The starting design is a nanobody that sits against several strands and neighbouring loops of a FeoA family protein from Intrasporangium calvum, using all three CDRs and part of its framework.

Target sequence: MNLIGLTRRSQPDTQPPAGSDHPSAPTPGSDRSPTLARHPLGSTVVLATPRLGTAAIRRLGELGLRSGTEVVILHRTAGRGRVIATGTTRIALDRATLDAWPAEVAR

Starting nanobody: DVQLVESGGGLVQPGGSLRLSCAASESFFSKRILAWYRQGPGEQRELVAVILGGDNPFYADSVKGRFTISRDNAKNMVYLLMSNLRPEDTAVYYCNRNYGGPWGQGTQVTVSS

This is the structural model for those sequences.
Amino acid sequence: MNLIGLTRRSQPDTQPPAGSDHPSAPTPGSDRSPTLARHPLGSTVVLATPRLGTAAIRRLGELGLRSGTEVVILHRTAGRGRVIATGTTRIALDRATLDAWPAEVAR
Amino acid sequence: DVQLVESGGGLVQPGGSLRLSCAASESFFSKRILAWYRQGPGEQRELVAVILGGDNPFYADSVKGRFTISRDNAKNMVYLLMSNLRPEDTAVYYCNRNYGGPWGQGTQVTVSS
């Protein structure tokens, strides 16, 4: 009867505890902040460092997209990408880049 | 905390115009990116227009050519001039700069014959 209960009761499902549905204070940079793919459209966010190679980071920085830059997420593109904007730049990012780029909600 | 007051909504016939206003603290207005959002009945809140700090604001496709966002830095005001209103523009309108932050009460716009 209860030998199976060992596997049943000893491990809650892998769901996190109810008291922390998301980290309460994500740190800027390479932390667990939601990526550019996960924030709602219309969000203004502060870019962290993307989880990309150094050459890609350099190229994005040359376009004005550096850690600490505020951007707004404007709309989707057809390929599940998104357009983001600063005061001077509007750029479409593909899904892979969005998924690799943490950002925090701007204050 | 940010203090935002939206106003200027009301009931208007299709084809009509309204100007919405957002009064905010000076510290809120120092921010370069300011936006209007709206939420219709049973809908998710959506971005309507954004001022990006230059002369090239962004507009959602559904309102492009009909709505104009502007700011008056001397008065710490953001405006949304809405023209040629349609029933699908019926919503509560909010100003803000972030989607997850605190929201004001908004201002109701109802377009109905």

Numbering runs sequentially along each chain rather than following an antibody scheme. In CDR1, Ile33 lies on the target's strands, while framework Tyr37 and Leu47 meet target Gly42. CDR2 covers target Val72, Leu74, His75 and Ala85, and its backbone hydrogen-bonds to target Arg90. In CDR3, Arg97 pairs with target Glu70, and Asn98 and Tyr99 reach target Val105 and Pro40, respectively.

Every structure and binding verdict here comes from computation, not experiment. Each trial alters the incumbent, the best design so far.

## Trial 1

Problem: What does p.Ile33Leu, a swap between isomers in CDR1, do?

Solution: The variant is expected to be a far weaker binder. Ile33 rests against target Thr44, Glu70, Val71 and Val72, whereas the leucine version has no reliable placement. Both side chains are hydrophobic, so shape probably matters here.

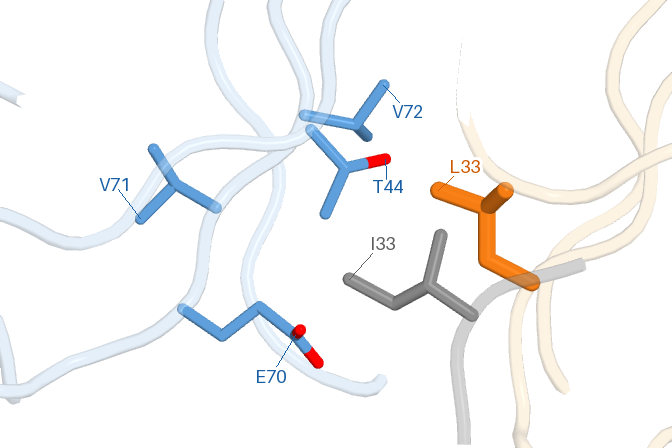
Close-up of p.Ile33Leu, with the old side chain gray, the new one orange, and target Thr44, Glu70, Val71 and Val72 blue. The close-ups each come from a single predicted structure, whose polar contacts are dashed; the text counts only contacts that most of the models share.

## Trial 2

Problem: How does p.Arg32Asn + p.Asn98Ala, spanning CDR1 and CDR3, fare?

Solution: The predicted effect is strongly negative. Arg32 only grazes target Glu70 and Gly87, while Asn98 touches target Val105 and hydrogen-bonds to the backbone of target Ala106. With both shortened, the pose is uncertain, and neither substitution can be blamed alone.

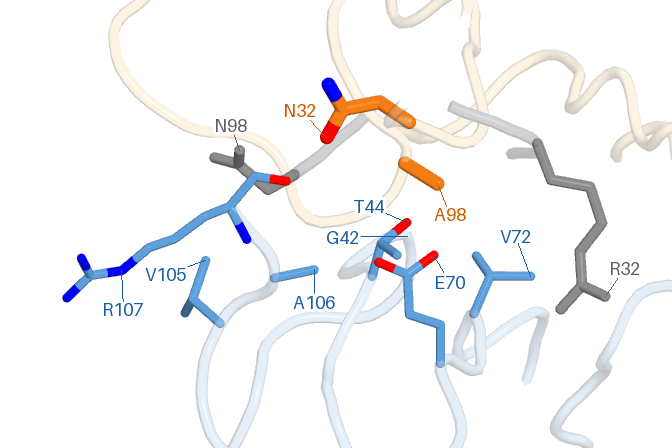
p.Arg32Asn + p.Asn98Ala laid onto the earlier pose, near target Glu70, Val105 and Ala106.

## Trial 3

Problem: What follows from p.Ile33Met + p.Arg97Gly?

Solution: A much weaker binder is expected, with no dependable pose. Methionine replaces the branched side chain lying on the strands, and glycine cannot reproduce Arg97's salt bridge to target Glu70. Either change could be responsible.

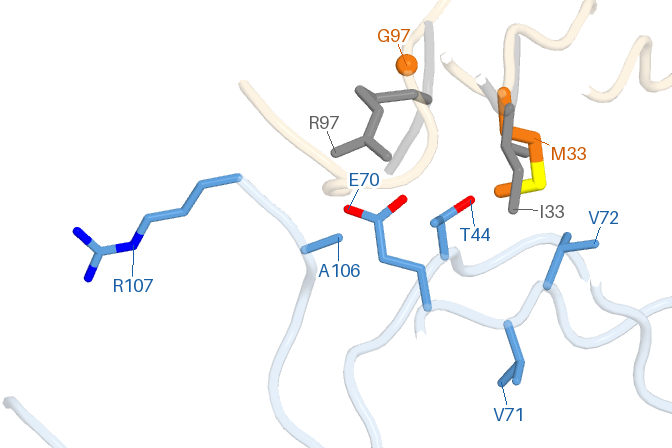
p.Ile33Met + p.Arg97Gly laid onto the earlier pose, near target Thr44, Glu70 and Val72.

## Trial 4

Problem: What happens when p.Arg97Asp reverses a CDR3 charge?

Solution: The predicted effect is large and negative. Besides pairing with target Glu70, Arg97 hydrogen-bonds to target Thr44 through its own backbone and also bonds to the backbone of target Arg107. The aspartate variant cannot be placed reliably, plausibly because a short acid neither reaches nor complements that glutamate.

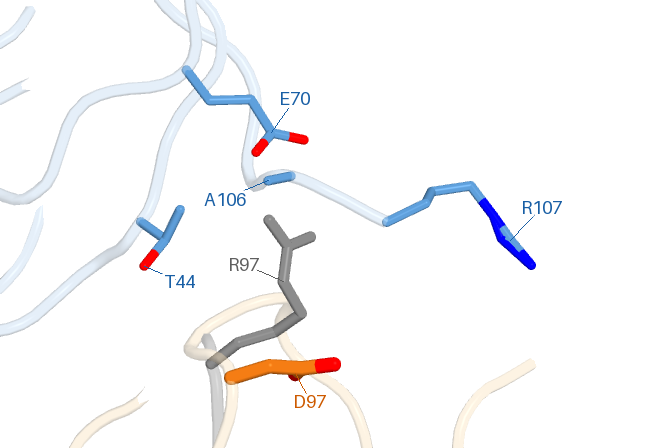
p.Arg97Asp beside target Thr44, Glu70 and Arg107.

## Trial 5

Problem: How does the design respond to p.Lys31Glu + p.Leu52Ser, in CDR1 and CDR2?

Solution: It is expected to be a far weaker binder. Lys31 merely brushes target Arg107, and Leu52 leans on target Ala85. No convincing pose remains. Lost hydrophobic packing may be the cause, although the charge reversal could contribute.

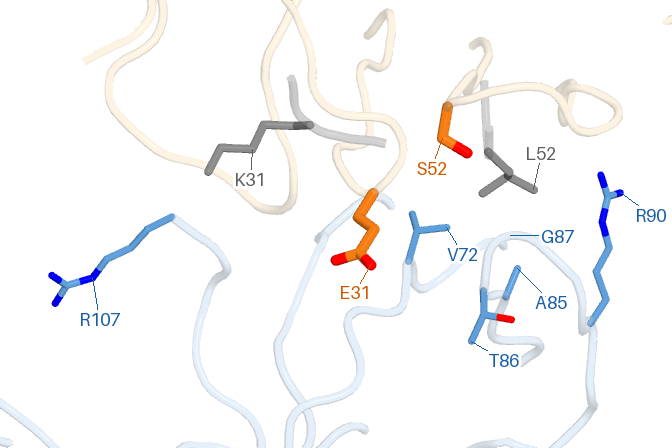
p.Lys31Glu + p.Leu52Ser laid onto the earlier pose, near target Ala85 and Arg107.

## Trial 6

Problem: What comes of p.Leu52Phe + p.Gly100Glu, in CDR2 and CDR3?

Solution: A stronger binder is expected, and both substitutions enter the incumbent. Where leucine meets only target Ala85, Phe52 spans target Val72, Ala85, Thr86 and Gly87, suggesting that a flat ring suits these small residues. Glu100 skims target Pro40 and Val105, where glycine has no steady contact, while Tyr99 loses its packing against target Gly42. This trial cannot apportion the credit.

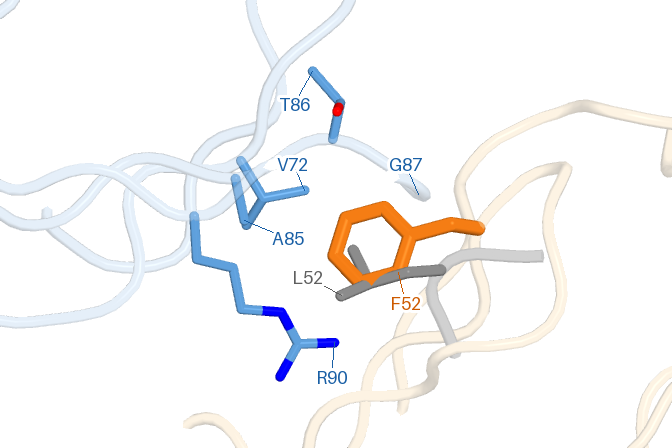
p.Leu52Phe beside target Val72, Ala85, Thr86 and Gly87.

## Trial 7

Problem: What does a hydroxyl in CDR1, from p.Ile33Thr, change?

Solution: The predicted effect is negative. Thr33 keeps the contact with target Thr44 but trades packing against target Glu70 and Val72 for hydrogen bonds to that glutamate. These apparently do not repay the lost nonpolar cover.

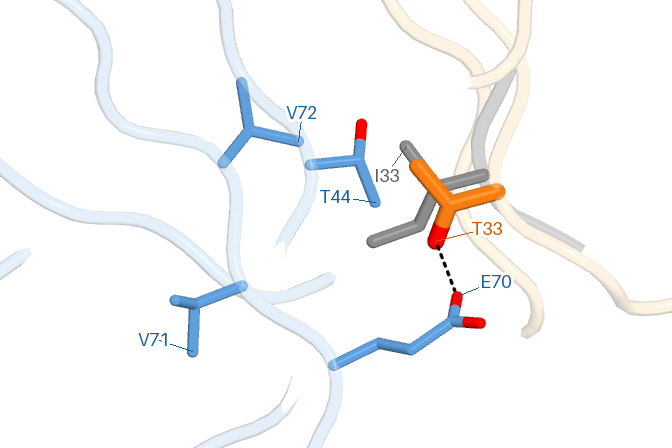
p.Ile33Thr beside target Thr44, Glu70 and Val72.

## Trial 8

Problem: Where does p.Asn56Gly + p.Tyr99Trp lead?

Solution: The result is expected to be a much weaker binder. In the incumbent, the backbone of Asn56 bonds to target Arg90, and Tyr99 lies against target Pro40. The variant's placement is unresolved. Glycine might loosen CDR2, or tryptophan might crowd the CDR3 contact.

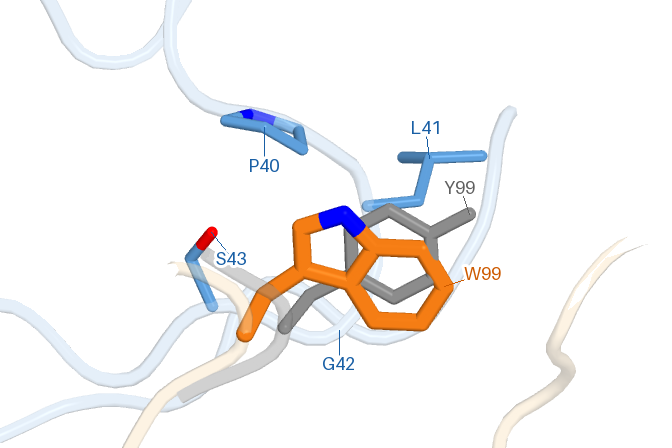
p.Tyr99Trp laid onto the earlier pose, near target Pro40, Gly42 and Ser43.

## Trial 9

Problem: How does the larger ring of p.Phe52Trp compare?

Solution: A weaker binder is expected. Trp52 touches the same target residues as phenylalanine, Val72 and Ala85 through Gly87, and binder Phe58 even gains contact with target Arg90. The contacts do not explain the decline.

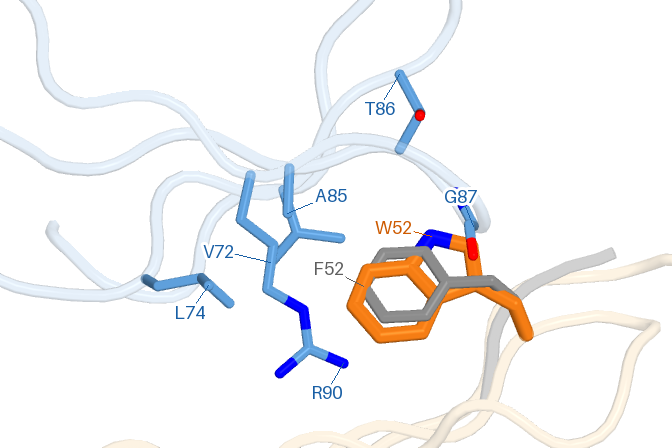
p.Phe52Trp beside target Val72, Ala85, Gly87 and Arg90.

## Trial 10

Problem: What is the effect of p.Arg97Pro in CDR3?

Solution: It is predicted to be strongly negative, leaving no trustworthy pose. Proline lacks both the charge that pairs with target Glu70 and a backbone NH, so it may also disturb the main-chain bond to target Thr44.

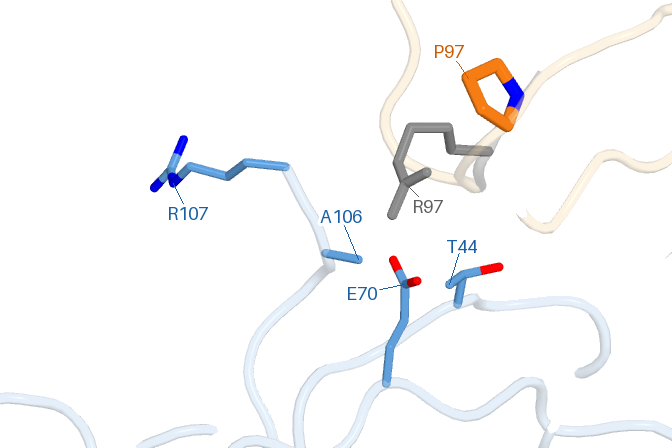
p.Arg97Pro beside target Thr44 and Glu70.

## Trial 11

Problem: What if p.Phe52Leu + p.Phe58Leu makes two CDR2 side chains aliphatic?

Solution: The variant is expected to be a far weaker binder. Position 52 loses target Val72, and position 58 keeps target Leu74 but exchanges target His75 for Arg90. The backbone bonds from binder Asn56 and Pro57 to that arginine vanish, suggesting that one or both rings help seat CDR2.

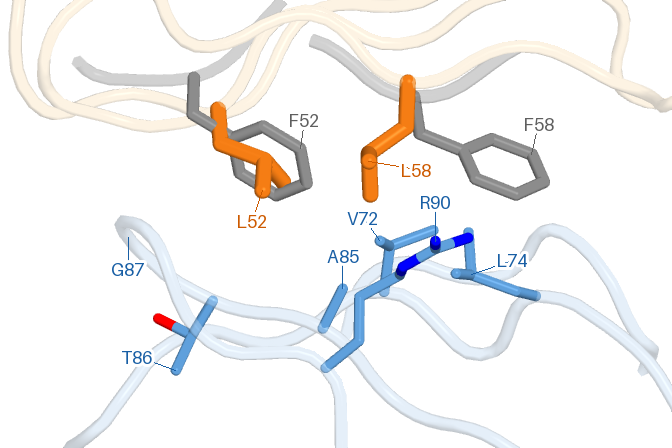
p.Phe52Leu + p.Phe58Leu, with the old binder laid onto the new pose, near target Val72, Leu74 and Arg90.

## Trial 12

Problem: How does the small, polar side chain of p.Phe52Thr perform?

Solution: The predicted effect is sharply negative. Of the patch under the ring, Thr52 retains only target Gly87, adding a hydrogen bond to its backbone. The pose shifts, breaking the CDR2 backbone bonds to target Arg90 and Arg97's salt bridge to target Glu70. Packing here seems to support distant contacts too.

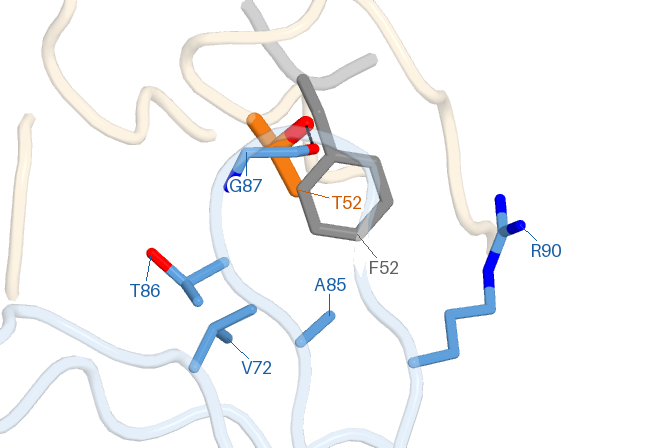
p.Phe52Thr beside target Ala85, Gly87 and Arg90.

## Trial 13

Problem: What does p.Arg32Tyr do in CDR1?

Solution: A far weaker binder is expected. Arg32 has no steady target contact in the incumbent, yet the tyrosine variant lacks a credible pose. Direct contacts offer no explanation, though loop shape or charge may matter.

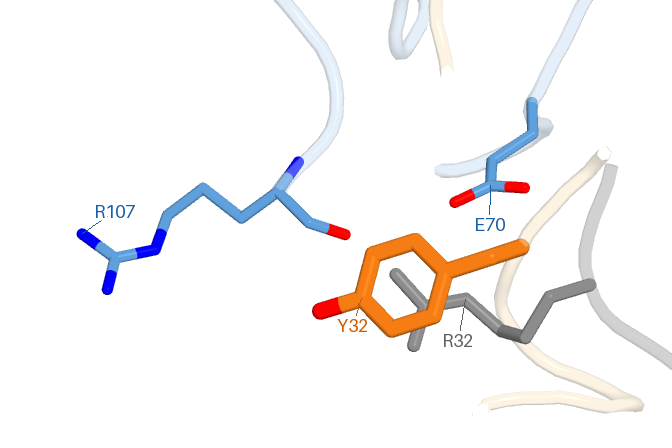
p.Arg32Tyr laid onto the earlier pose, near target Glu70 and Arg107.

## Trial 14

Problem: What happens when p.Gly101Ser adds a small side chain to CDR3?

Solution: The predicted effect is positive, and the incumbent takes on Ser101. Glycine makes no lasting contact and serine only grazes target Ala106, but Tyr99 regains target Gly42 and Glu100 settles against target Val105. Serine, being less flexible, may steady its neighbours.

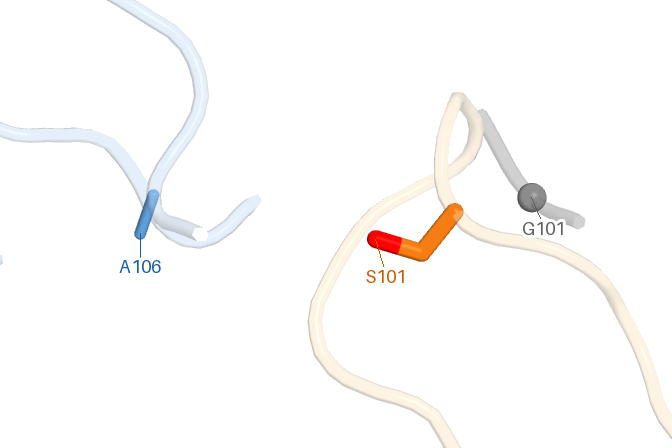
p.Gly101Ser beside target Ala106.

## Trial 15

Problem: How does a shorter polar residue in CDR3, from p.Asn98Ser, fare?

Solution: This variant is expected to be a stronger binder and becomes the incumbent. Asn98 touches target Ser43 and Val105 and bonds to the backbone of target Ala106. Ser98 instead nestles against target Thr44 and bonds to its backbone. Tyr99 gains a backbone-to-backbone hydrogen bond with target Gly42, and Glu100 reaches target His39. The smaller residue probably lets CDR3 lie closer along the strand.

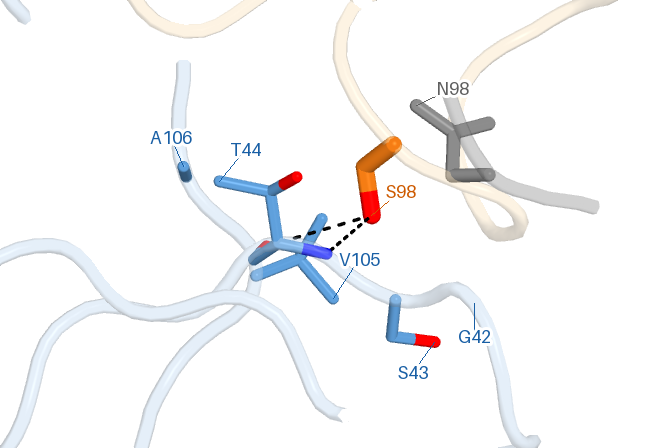
p.Asn98Ser beside target Ser43, Thr44, Val105 and Ala106.

## Trial 16

Problem: What results from p.Phe58Leu + p.Ser101Asp?

Solution: A large negative effect is predicted. Leu58 again trades target His75 for Arg90, while position 101 stays marginal, brushing target Val105 but no longer Ala106. Framework Leu47 loses target Gly42 and Leu74, and Asn56 bonds to the backbone of target Gly87 instead of to target Arg90. The resemblance to trial 11 points toward Leu58, without isolating it.

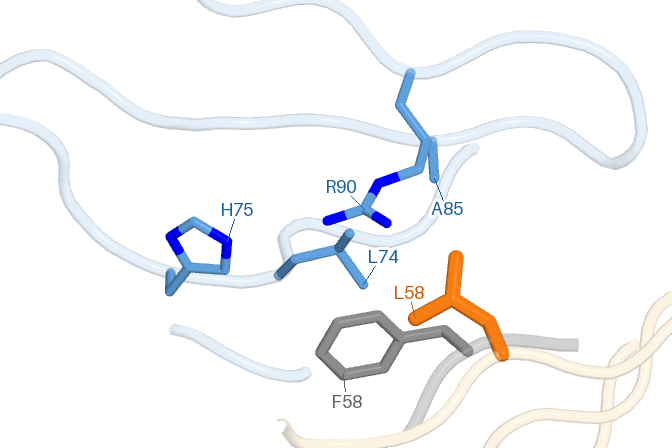
p.Phe58Leu beside target Leu74, His75 and Arg90.

## Trial 17

Problem: What does an imidazole ring, from p.Phe52His, do in CDR2?

Solution: The design is expected to be a much weaker binder. Phenylalanine's seat on target Val72 and Ala85 through Gly87 gives way to an uncertain pose. Histidine is aromatic too, but presumably too polar for this patch.

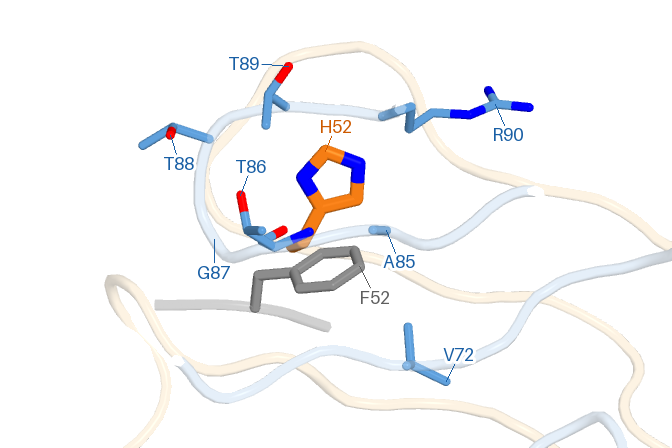
p.Phe52His beside target Val72, Ala85, Thr86 and Gly87.

## Trial 18

Problem: How does p.Arg97His + p.Ser98Tyr, placing adjacent rings in CDR3, turn out?

Solution: The predicted effect is heavily negative, and no reliable pose emerges. Both original residues hydrogen-bond to target Thr44. Histidine is unlikely to sustain the salt bridge to target Glu70, and tyrosine may not fit serine's space, but their effects cannot be separated.

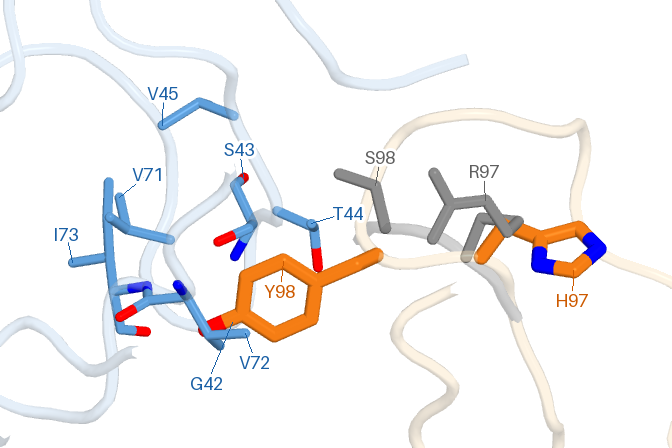
p.Arg97His + p.Ser98Tyr laid onto the earlier pose, near target Ser43, Thr44 and Val72.

## Trial 19

Problem: What happens when p.Phe52Leu alone restores the starting residue?

Solution: A weaker binder is expected. Leu52 keeps target Ala85 and Thr86 but loses target Val72 and Gly87, and binder Val50 also parts from that valine. This isolates a benefit of phenylalanine. The steeper fall in trial 11 suggests that Phe58 matters too, although the incumbents differ.

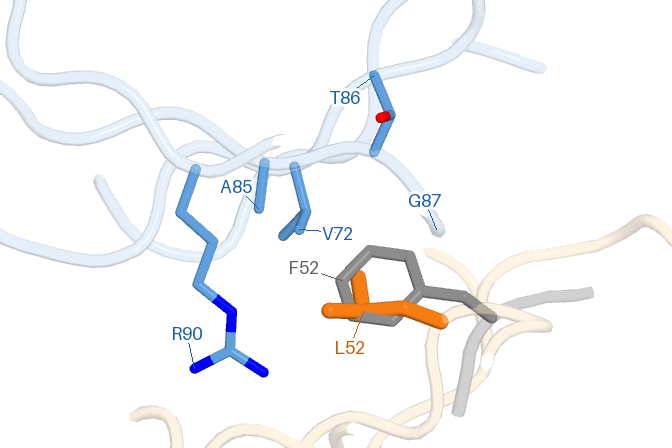
p.Phe52Leu beside target Val72, Ala85, Thr86 and Gly87.

## The resulting design

The best design overall comes from trial 15 and carries p.Leu52Phe + p.Asn98Ser + p.Gly100Glu + p.Gly101Ser. It is expected to be a far stronger binder than the start, and its interface is confidently modelled.

Final sequence: DVQLVESGGGLVQPGGSLRLSCAASESFFSKRILAWYRQGPGEQRELVAVIFGGDNPFYADSVKGRFTISRDNAKNMVYLLMSNLRPEDTAVYYCNRSYESPWGQGTQVTVSS

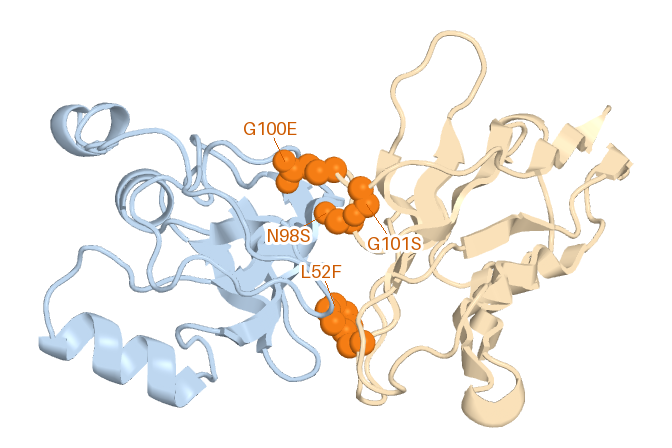
The final complex, with the target pale blue, the binder pale orange, and side chains that differ from the start as orange spheres.

On the nonpolar surface around target Val72, Leu74 and Ala85, the predictions favor closely fitted hydrophobic side chains: Ile33, Phe52 and probably Phe58, supported by Leu47 and Val50. They also favor keeping the CDR2 backbone bonded to target Arg90.

Near target Glu70 they favor positive charge, with both Arg97 and Arg32 forming salt bridges to it in the final model. Along target Gly42 to Thr44, they favor hydrogen bonds to the backbone, supplied by Tyr37, Tyr99 and a small Ser98. Glu100 ends up hydrogen-bonded to target His39 and Ser43, though it is never tested alone, and Ser101 seems to help indirectly.

The predictions argue against replacing either arginine, putting leucine or threonine at position 33, or making position 52 smaller, larger or more polar than phenylalanine. At positions 33 and 52, they favor keeping hydrophobic packing over trading it for a hydrogen bond.